# Designing a minibinder against a GreA/GreB family elongation factor

The surface this binder covers is made of two helices, the loop between them and a neighboring strand, with hydrophobic side chains lying beside acidic ones. It belongs to a GreA/GreB family elongation factor from Bdellovibrionota.

Target sequence: MPNASALDKKKVIQHLISFLEEELRDLPKNDANLVQKQELESLLVMYRFLPARDHEPTDPIVPTSLVTLQIGSATTFAFIVPRGGGFITAVDGNPLQVLTPNSPLGEALLGRKTSDRVLVEIRGQKREYVIIASS

Starting binder, 82 residues: QFGITEEELAELAEEAIRKYGGRSPRYRRFLREFREGVGSMTPRERDRFAFRINLLLEAKSRGFKERLFPSLEARFFRFERR

Computed backbone of the complex, before any changes:
């Protein structure tokens, strides 16, 4: 039985590309959406060139790290992107937070290592995460 | 907590409109209609709307002069289509 903490970074990146492709396809083609169109096209280019190589488990968390987090009794995943984050999606049935370095959780994770505890405030609520793994 | 809840999405939209949308009665009607429509969204649709709101907020924070509300309204009404 597969371990939920063993999410594949290549699959994550491909999922995000597919997500953006769908958003671009669904975007009405008119002048009101020109900025959104340009942003989505820019993100697609960026994500297609994101490195998919796993970092070492002992490396500090950096952009393109895929992080396994524990909050309470639950496990969740986070992937740090340079831009275009701030949402949650699902990859192979696993919830994945897509973060930017400027987000509260993204900022708290950068530079941290496995076993660290981070306390973040998201929309006025304080949450404590434990970093279980990173790649 | 996995994925954005109905209430969290409604609060995100309300905050974005409050911050960048002004106090027009049109925006209050939009928020009411949005809250009524959120209950019919799948979890994936809710996450997609959250992404769209954050994408526009991210663009605005970089100094883009695009008016935020017309883009949100256009995207929301497509979801609400008859």
């Amino acid at each position: 039985m597969p371990n939920a903490s063993a999410l594949d970074k290549k699959k994550v990146i491909q999922h995000l590309i597919s997500f953006l492709e769908e958003e671009l396809r669904d975007l009405p083609k008119n002048d009101a959406n020109l900025v959104q169109k340009q942003e989505l096209e820019s993100l697609l280019v960026m994500y297609r060139f994101l490195p998919a190589r796993d970092h070492e488990p002992t490396d500090p968390i950096v952009p393109t790290s895929l992080v396994t987090l524990q909050i309470g009794s639950a496990t969740t995943f986070a992937f740090i992107v340079p831009r275009g984050g701030g949402f949650i999606t699902a990859v192979d049935g696993n919830p994945l937070q897509v973060l930017t370095p400027n987000s509260p959780l993204g900022e708290a994770l950068l530079g941290r290592k496995t076993s660290d505890r981070v306390l973040v405030e998201i929309r006025g609520q304080k949450r404590e995460y434990v970093i279980i793994a990173s790649s | 907590q996995f994925g954005i809840t109905e209430e969290e999405l409604a609060e995100l939209a309300e905050e974005a409109i409050r911050k960048y949308g002004g106090r027009s009665p049109r925006y209050r009607r939009f928020l009411r209609e949005f809250r009524e429509g959120v209950g019919s969204m799948t979890p994936r649709e809710r996450d997609r709307f959250a992404f769209r709101i954050n994408l526009l907020l991210e663009a605005k924070s970089r100094g883009f002069k695009e008016r935020l509300f017309p883009s949100l309204e256009a995207r929301f009404f497509r979801f609400e289509r008859r």

All structures and binding outcomes here come from computer prediction, not measurement. Each step mutates the reference, meaning the best design so far, and is compared with it.

## The target's strand and Pro28 loop

What does D47S do in the binder's third helix? It is predicted to strengthen binding. Asp47 only grazes the target's Phe87 and Ile88, whereas Ser47 hydrogen-bonds to the backbone of Ile88. A small, neutral hydroxyl probably suits this strand better than a carboxylate. The mutation enters the reference.

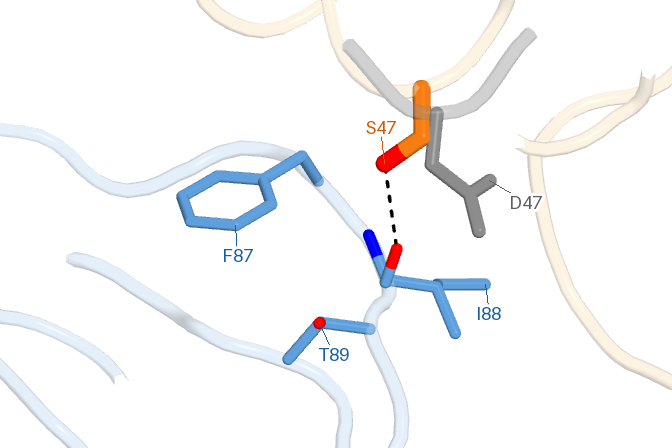
D47S beside the target's Phe87, Ile88 and Thr89, with the old side chain gray, the new one orange and target residues blue. In every panel, a dashed line is a polar contact in that particular model; some don't hold up in repeat predictions, and the text doesn't count them.

How do P70A and A74E fare in the fourth helix? Together they are predicted to strengthen binding greatly, and both are kept. Position 70 loses a faint contact with the target's Ala32, while Glu74 just reaches the target's Pro28. These contacts hardly explain the gain. Removing a proline may steady the helix, but neither mutation can be credited alone.

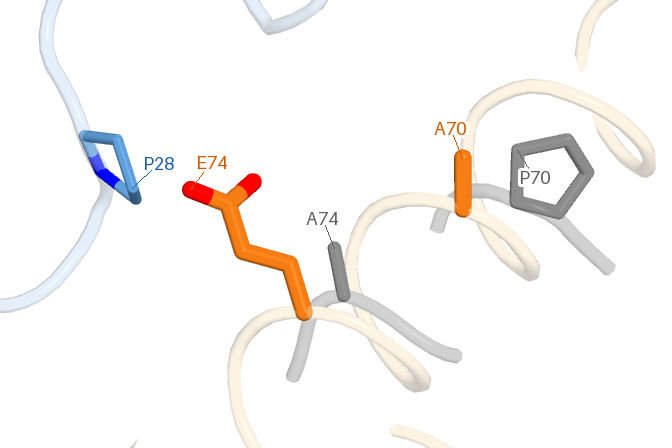
P70A and A74E near the target's Pro28, with the old binder laid onto the new pose.

## The acidic patch and hydrophobic pocket

What follows from R48E with S71E? Predicted binding weakens sharply, so the reference stands. The binder's Arg48 lies against the target's Phe19 and forms salt bridges with Glu22 and Glu23, while its Ser71 hydrogen-bonds to the target's Gln36. The variant cannot be placed reliably, plausibly because it brings negative charge to an acidic surface.

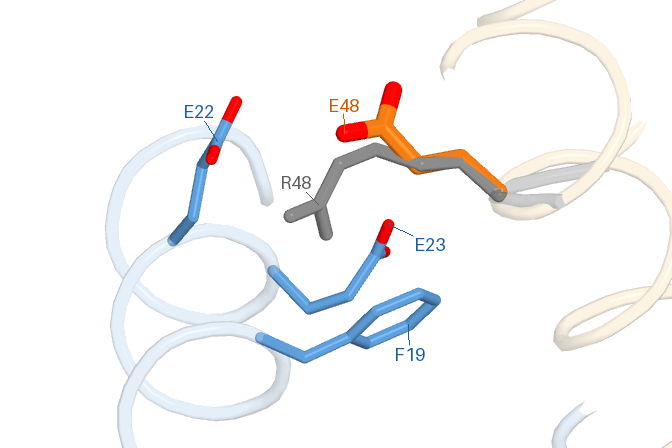
R48E, laid onto the earlier pose, by the target's Phe19, Glu22 and Glu23.

What about L68F with R75L? This pair is predicted to weaken binding and is dropped. Leu68 touches the target's Gln36, and Phe68 extends that contact to Val35 and Glu39. Leu75, however, gives up the arginine's salt bridges to the target's Glu23 and Asp26 and finds no lasting partner.

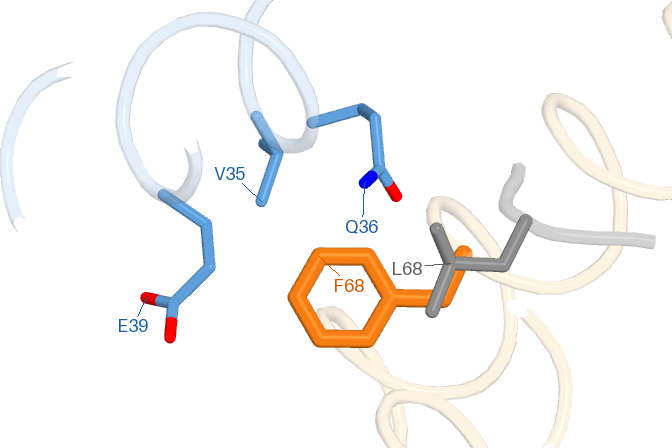
L68F beside the target's Val35, Gln36 and Glu39.

How does F51I affect the third helix's fit? The model predicts much weaker binding, and Phe51 stays. Its ring sits in a pocket formed by the target's Phe19, Leu20, Glu23, Leu40 and Phe87. Isoleucine retains only Leu20 and Phe87, which suggests that filling the pocket takes more than being hydrophobic.

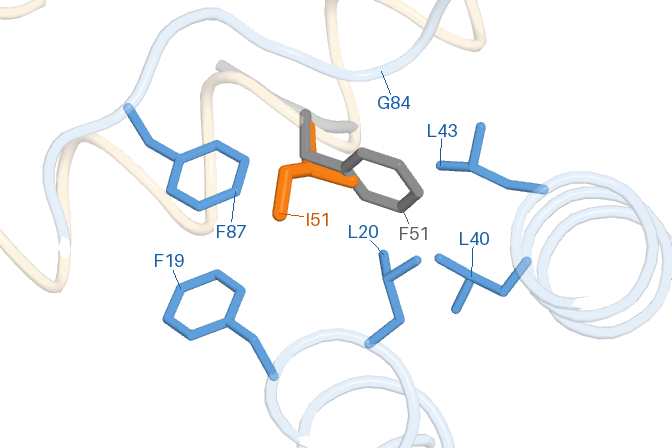
F51I among the target's Phe19, Leu20, Leu40, Leu43, Gly84 and Phe87, with the old binder laid onto the new pose.

What happens with R48L and R52N? A large weakening is predicted, and neither is retained. Leu48 rests against the target's Phe19 and Glu23, and Asn52 hydrogen-bonds to Glu23 and Gln36. The arginines' salt bridges to Glu22, Glu23 and Asp26 vanish, and neutral contacts seem a poor substitute.

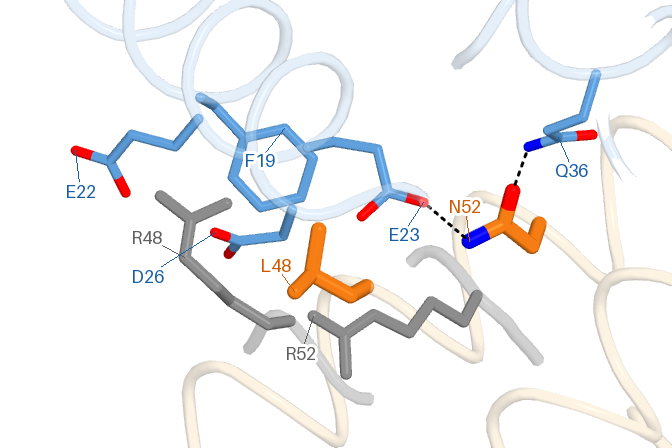
R48L and R52N facing the target's Phe19, Glu22, Glu23, Asp26 and Gln36.

Where do F51Y and F64V lead? They are predicted to weaken binding, leaving the reference unchanged. Tyr51 keeps most of the pocket but loses the target's Leu40, Val64 lacks the phenylalanine's contacts with the target's Val35 and Gln36, and the binder shifts position. Either a poorly accommodated hydroxyl or the lost ring could be responsible.

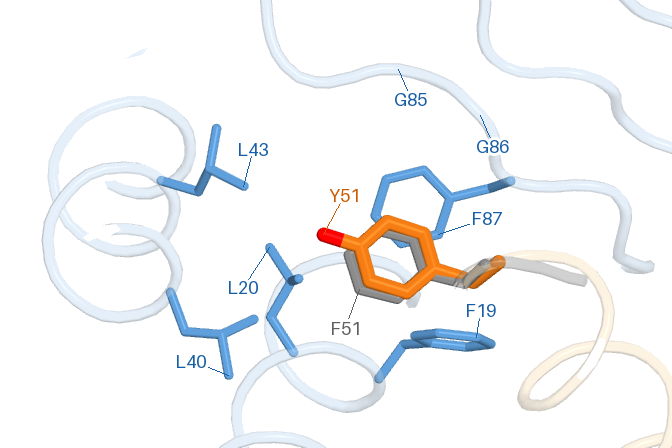
F51Y among the target's Phe19, Leu20, Leu40, Leu43, Gly85, Gly86 and Phe87.

## The rim and the target's helices

What is the effect of E74I with R78K? Binding is predicted to weaken greatly, and the pair is set aside. Position 74 trades a light touch on the target's Pro28 for one on Ala32, while Lys78 brushes Pro28 as arginine does. Elsewhere, the binder's Arg75 loses its salt bridge to the target's Glu23. The local changes do little to explain so large a drop.

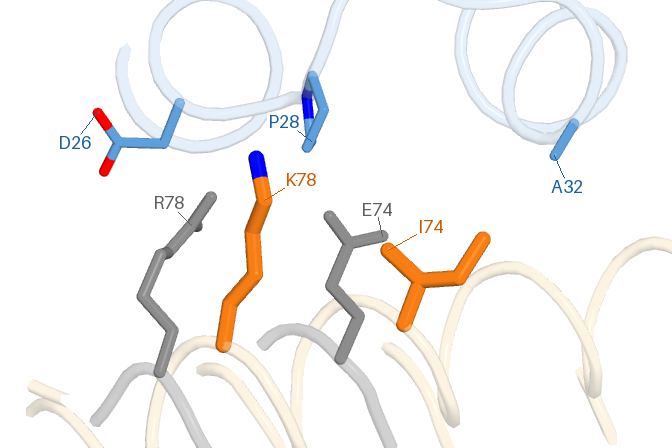
E74I and R78K near the target's Asp26, Pro28 and Ala32.

What do Q1Y and E15I do toward the binder's N-terminus? Predicted binding is essentially unchanged, so the reference remains. Tyr1, like glutamine, only skims the target's Pro95, and Ile15 loses the glutamate's marginal contact with the target's Arg123. Both positions appear peripheral.

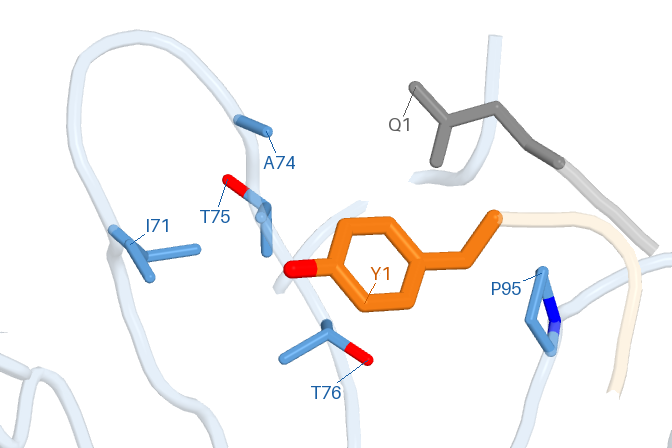
Q1Y near the target's Ile71, Ala74, Thr75, Thr76 and Pro95.

How does the design respond to R48I with N54L? The pair is predicted to weaken binding severely and is discarded. Isoleucine cannot make Arg48's salt bridges, and leucine's side chain cannot replace Asn54's hydrogen bond to the backbone of the target's Gly86. No dependable bound arrangement emerges, and the two effects cannot be separated.

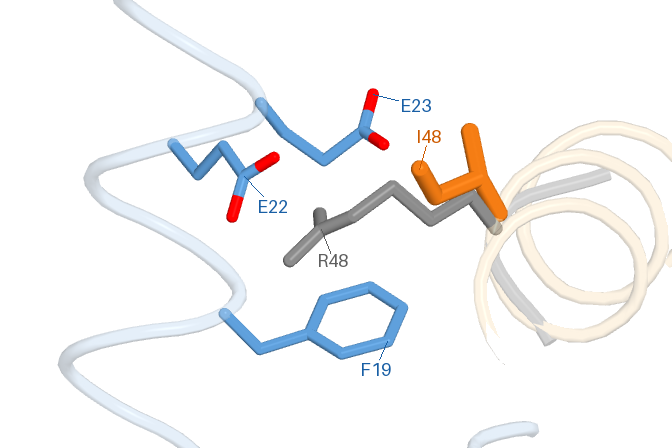
R48I, laid onto the earlier pose, by the target's Phe19, Glu22 and Glu23.

What comes of E15D with L68M? Binding is predicted to stay about level, and neither is adopted. Asp15 gains a salt bridge to the target's Arg123, and Met68 meets the target's Gln36 as leucine does. Meanwhile, the binder's Ser71 loses its hydrogen bond to Gln36, and its Glu58 nears the target's like-charged Glu39. Gains and losses may cancel.

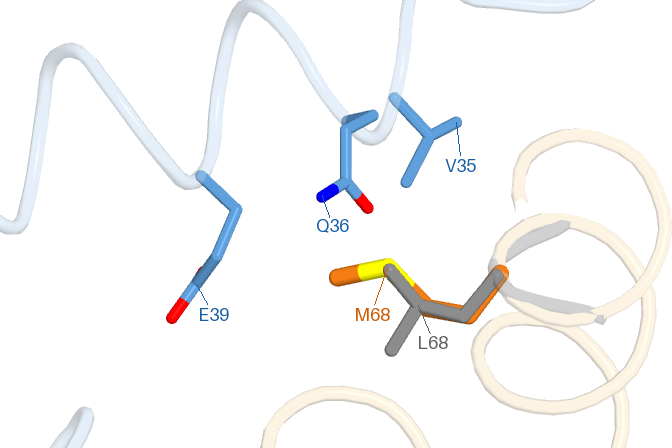
L68M by the target's Val35, Gln36 and Glu39, with the old binder laid onto the new pose.

How does L68F fare alongside R75Q? This combination is predicted to strengthen binding and becomes the reference. Phe68 again spans the target's Val35, Gln36 and Glu39. Gln75 forfeits the arginine's salt bridges but lightly touches the target's Glu23, Leu27, Pro28 and Gln36, and the binder's Arg48 gains a salt bridge to Asp26.

The variant differs from L68F with R75L only at position 75, so glutamine is favored over leucine there, perhaps because its amide suits the polar surroundings. Phe68's own contribution is not isolated.

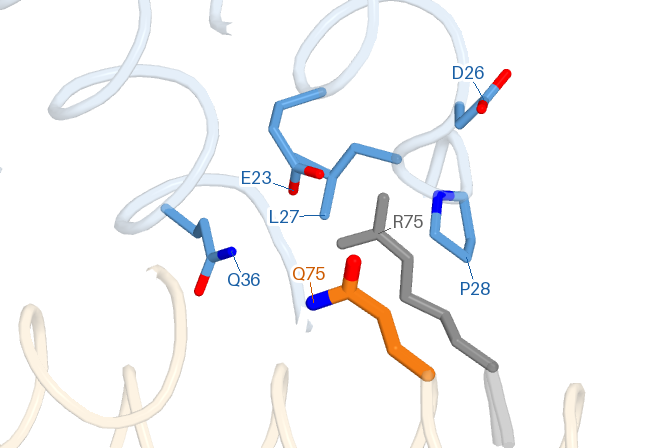
R75Q beside the target's Glu23, Asp26, Leu27, Pro28 and Gln36.

## The pocket, the acidic patch and the loop

What do F51L and F68A do to this reference? They are predicted to weaken binding greatly and are not kept. Phe51's contacts now include the target's Leu43 and Gly84, but Leu51 holds only Phe87. Ala68 keeps just a trace of contact with the target's Gln36. Both mutations shed surface, and the emptier pocket echoes F51I.

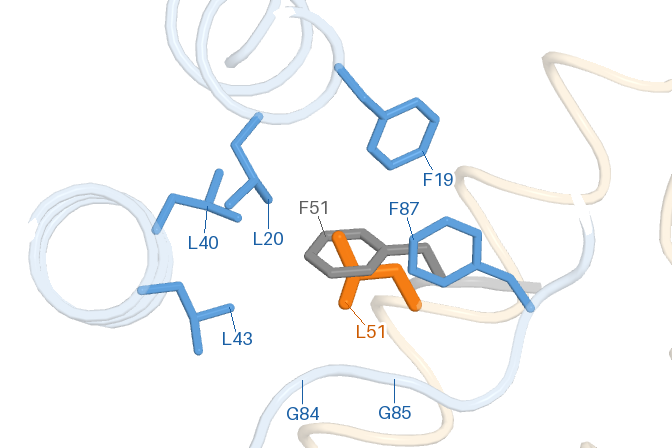
F51L among the target's Phe19, Leu20, Leu40, Leu43, Gly84, Gly85 and Phe87.

What does R48Y do by itself? Much weaker binding is predicted, so Arg48 stays. Arginine lies along the target's Phe19, hydrogen-bonds to the Glu22 backbone and pairs its charge with Glu22, Glu23 and Asp26. With tyrosine, the model finds no convincing placement for the binder. This single mutation suggests that a long, positive side chain matters here.

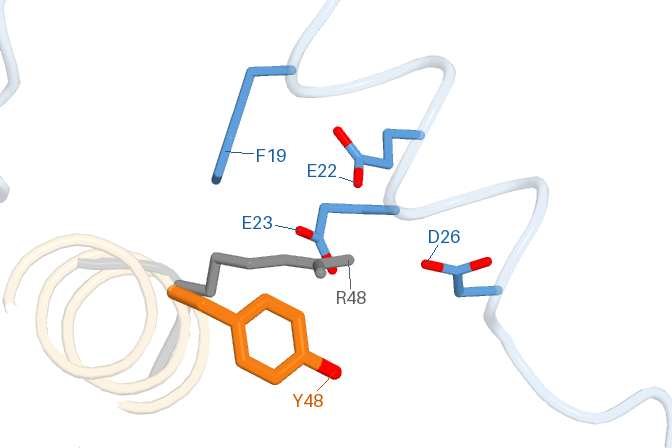
R48Y facing the target's Phe19, Glu22, Glu23 and Asp26.

And E74P in the fourth helix? It is predicted to weaken binding markedly and is dropped. In the current reference, Glu74 rests against the target's Pro28 and hydrogen-bonds to Asn30 and Asn33. Pro74 makes no stable contact, and the binder's Ser71 also lets go of the target's Asn33 and Gln36. Proline may distort the helix as well as removing the polar group.

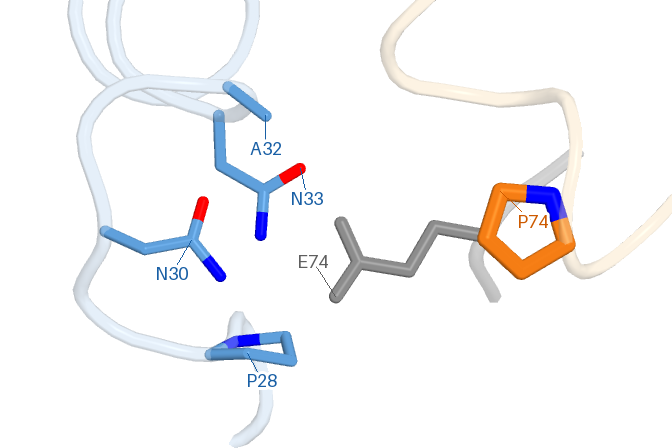
E74P beside the target's Pro28, Asn30, Ala32 and Asn33.

What results from R48H with E74V? The prediction is a steep weakening of binding, and the reference holds. His48 still touches the target's Phe19, Glu22 and Glu23 and hydrogen-bonds to Glu23, but forms no salt bridges. Val74 keeps the target's Pro28 while losing Asn30 and Asn33. Close contact apparently does not make up for the missing polar interactions.

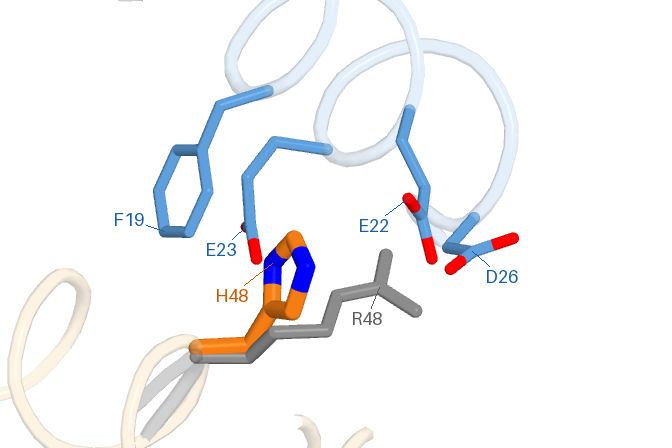
R48H facing the target's Phe19, Glu22, Glu23 and Asp26.

How do F68N and E74S turn out? Together they are predicted to weaken binding substantially, so neither is carried forward. Asn68 only brushes the target's Val35, giving up Gln36 and Glu39, and Ser74 has no steady partner. Both are polar, but probably too small to cover what phenylalanine and glutamate reach.

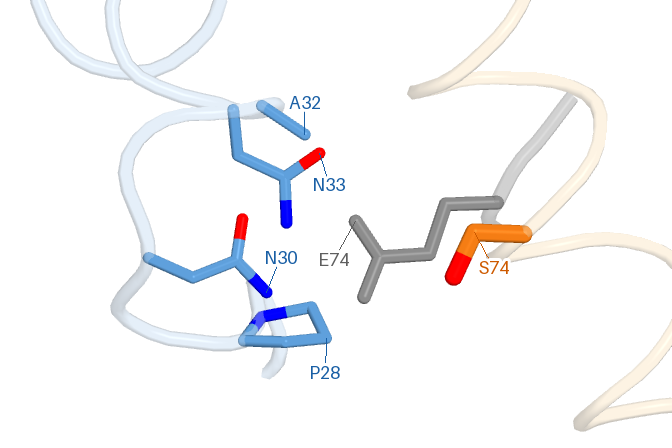
E74S near the target's Pro28, Asn30, Ala32 and Asn33.

## What this target wants from a binder

The best design overall carries D47S, L68F, P70A, A74E and R75Q. It is predicted to bind much more strongly than the starting design, with a confidently modelled interface.

Final sequence: QFGITEEELAELAEEAIRKYGGRSPRYRRFLREFREGVGSMTPRERSRFAFRINLLLEAKSRGFKERFFASLEEQFFRFERR

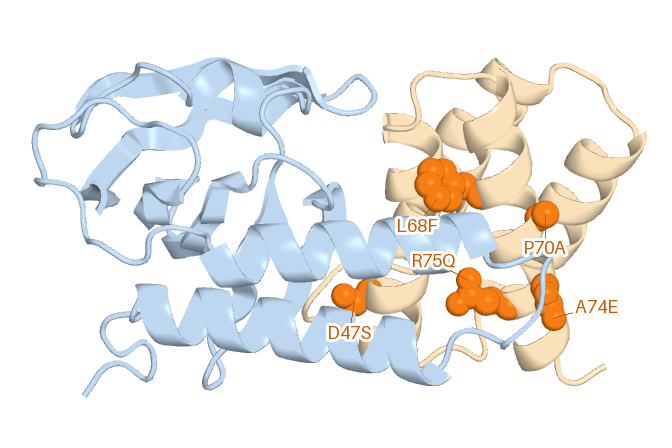
The final complex, with the target pale blue, the binder pale orange and side chains that differ from the start as orange spheres.

The predictions favor an interface centered on the binder's third helix. Phe51 fills the hydrophobic pocket, and Arg48, accompanied by Arg44 and Arg52, meets the target's acidic Glu22, Glu23 and Asp26. The binder's polar Ser47, Asn54 and Glu58 hydrogen-bond to the target backbone at Ile88, Gly86 and Gly84.

On the fourth helix, they favor glutamate at 74, long enough to reach the target's Asn30 and Asn33, and glutamine over leucine at 75. Phe68 and Ala70 belong to the favored combinations, although neither is tested alone. Binder positions 1 and 15 appear tolerant.

The predictions argue against neutral or acidic residues at 48, aliphatic side chains at 51, and proline, short or hydrophobic replacements for Glu74, with the clearest evidence coming from the single mutations R48Y, F51I and E74P.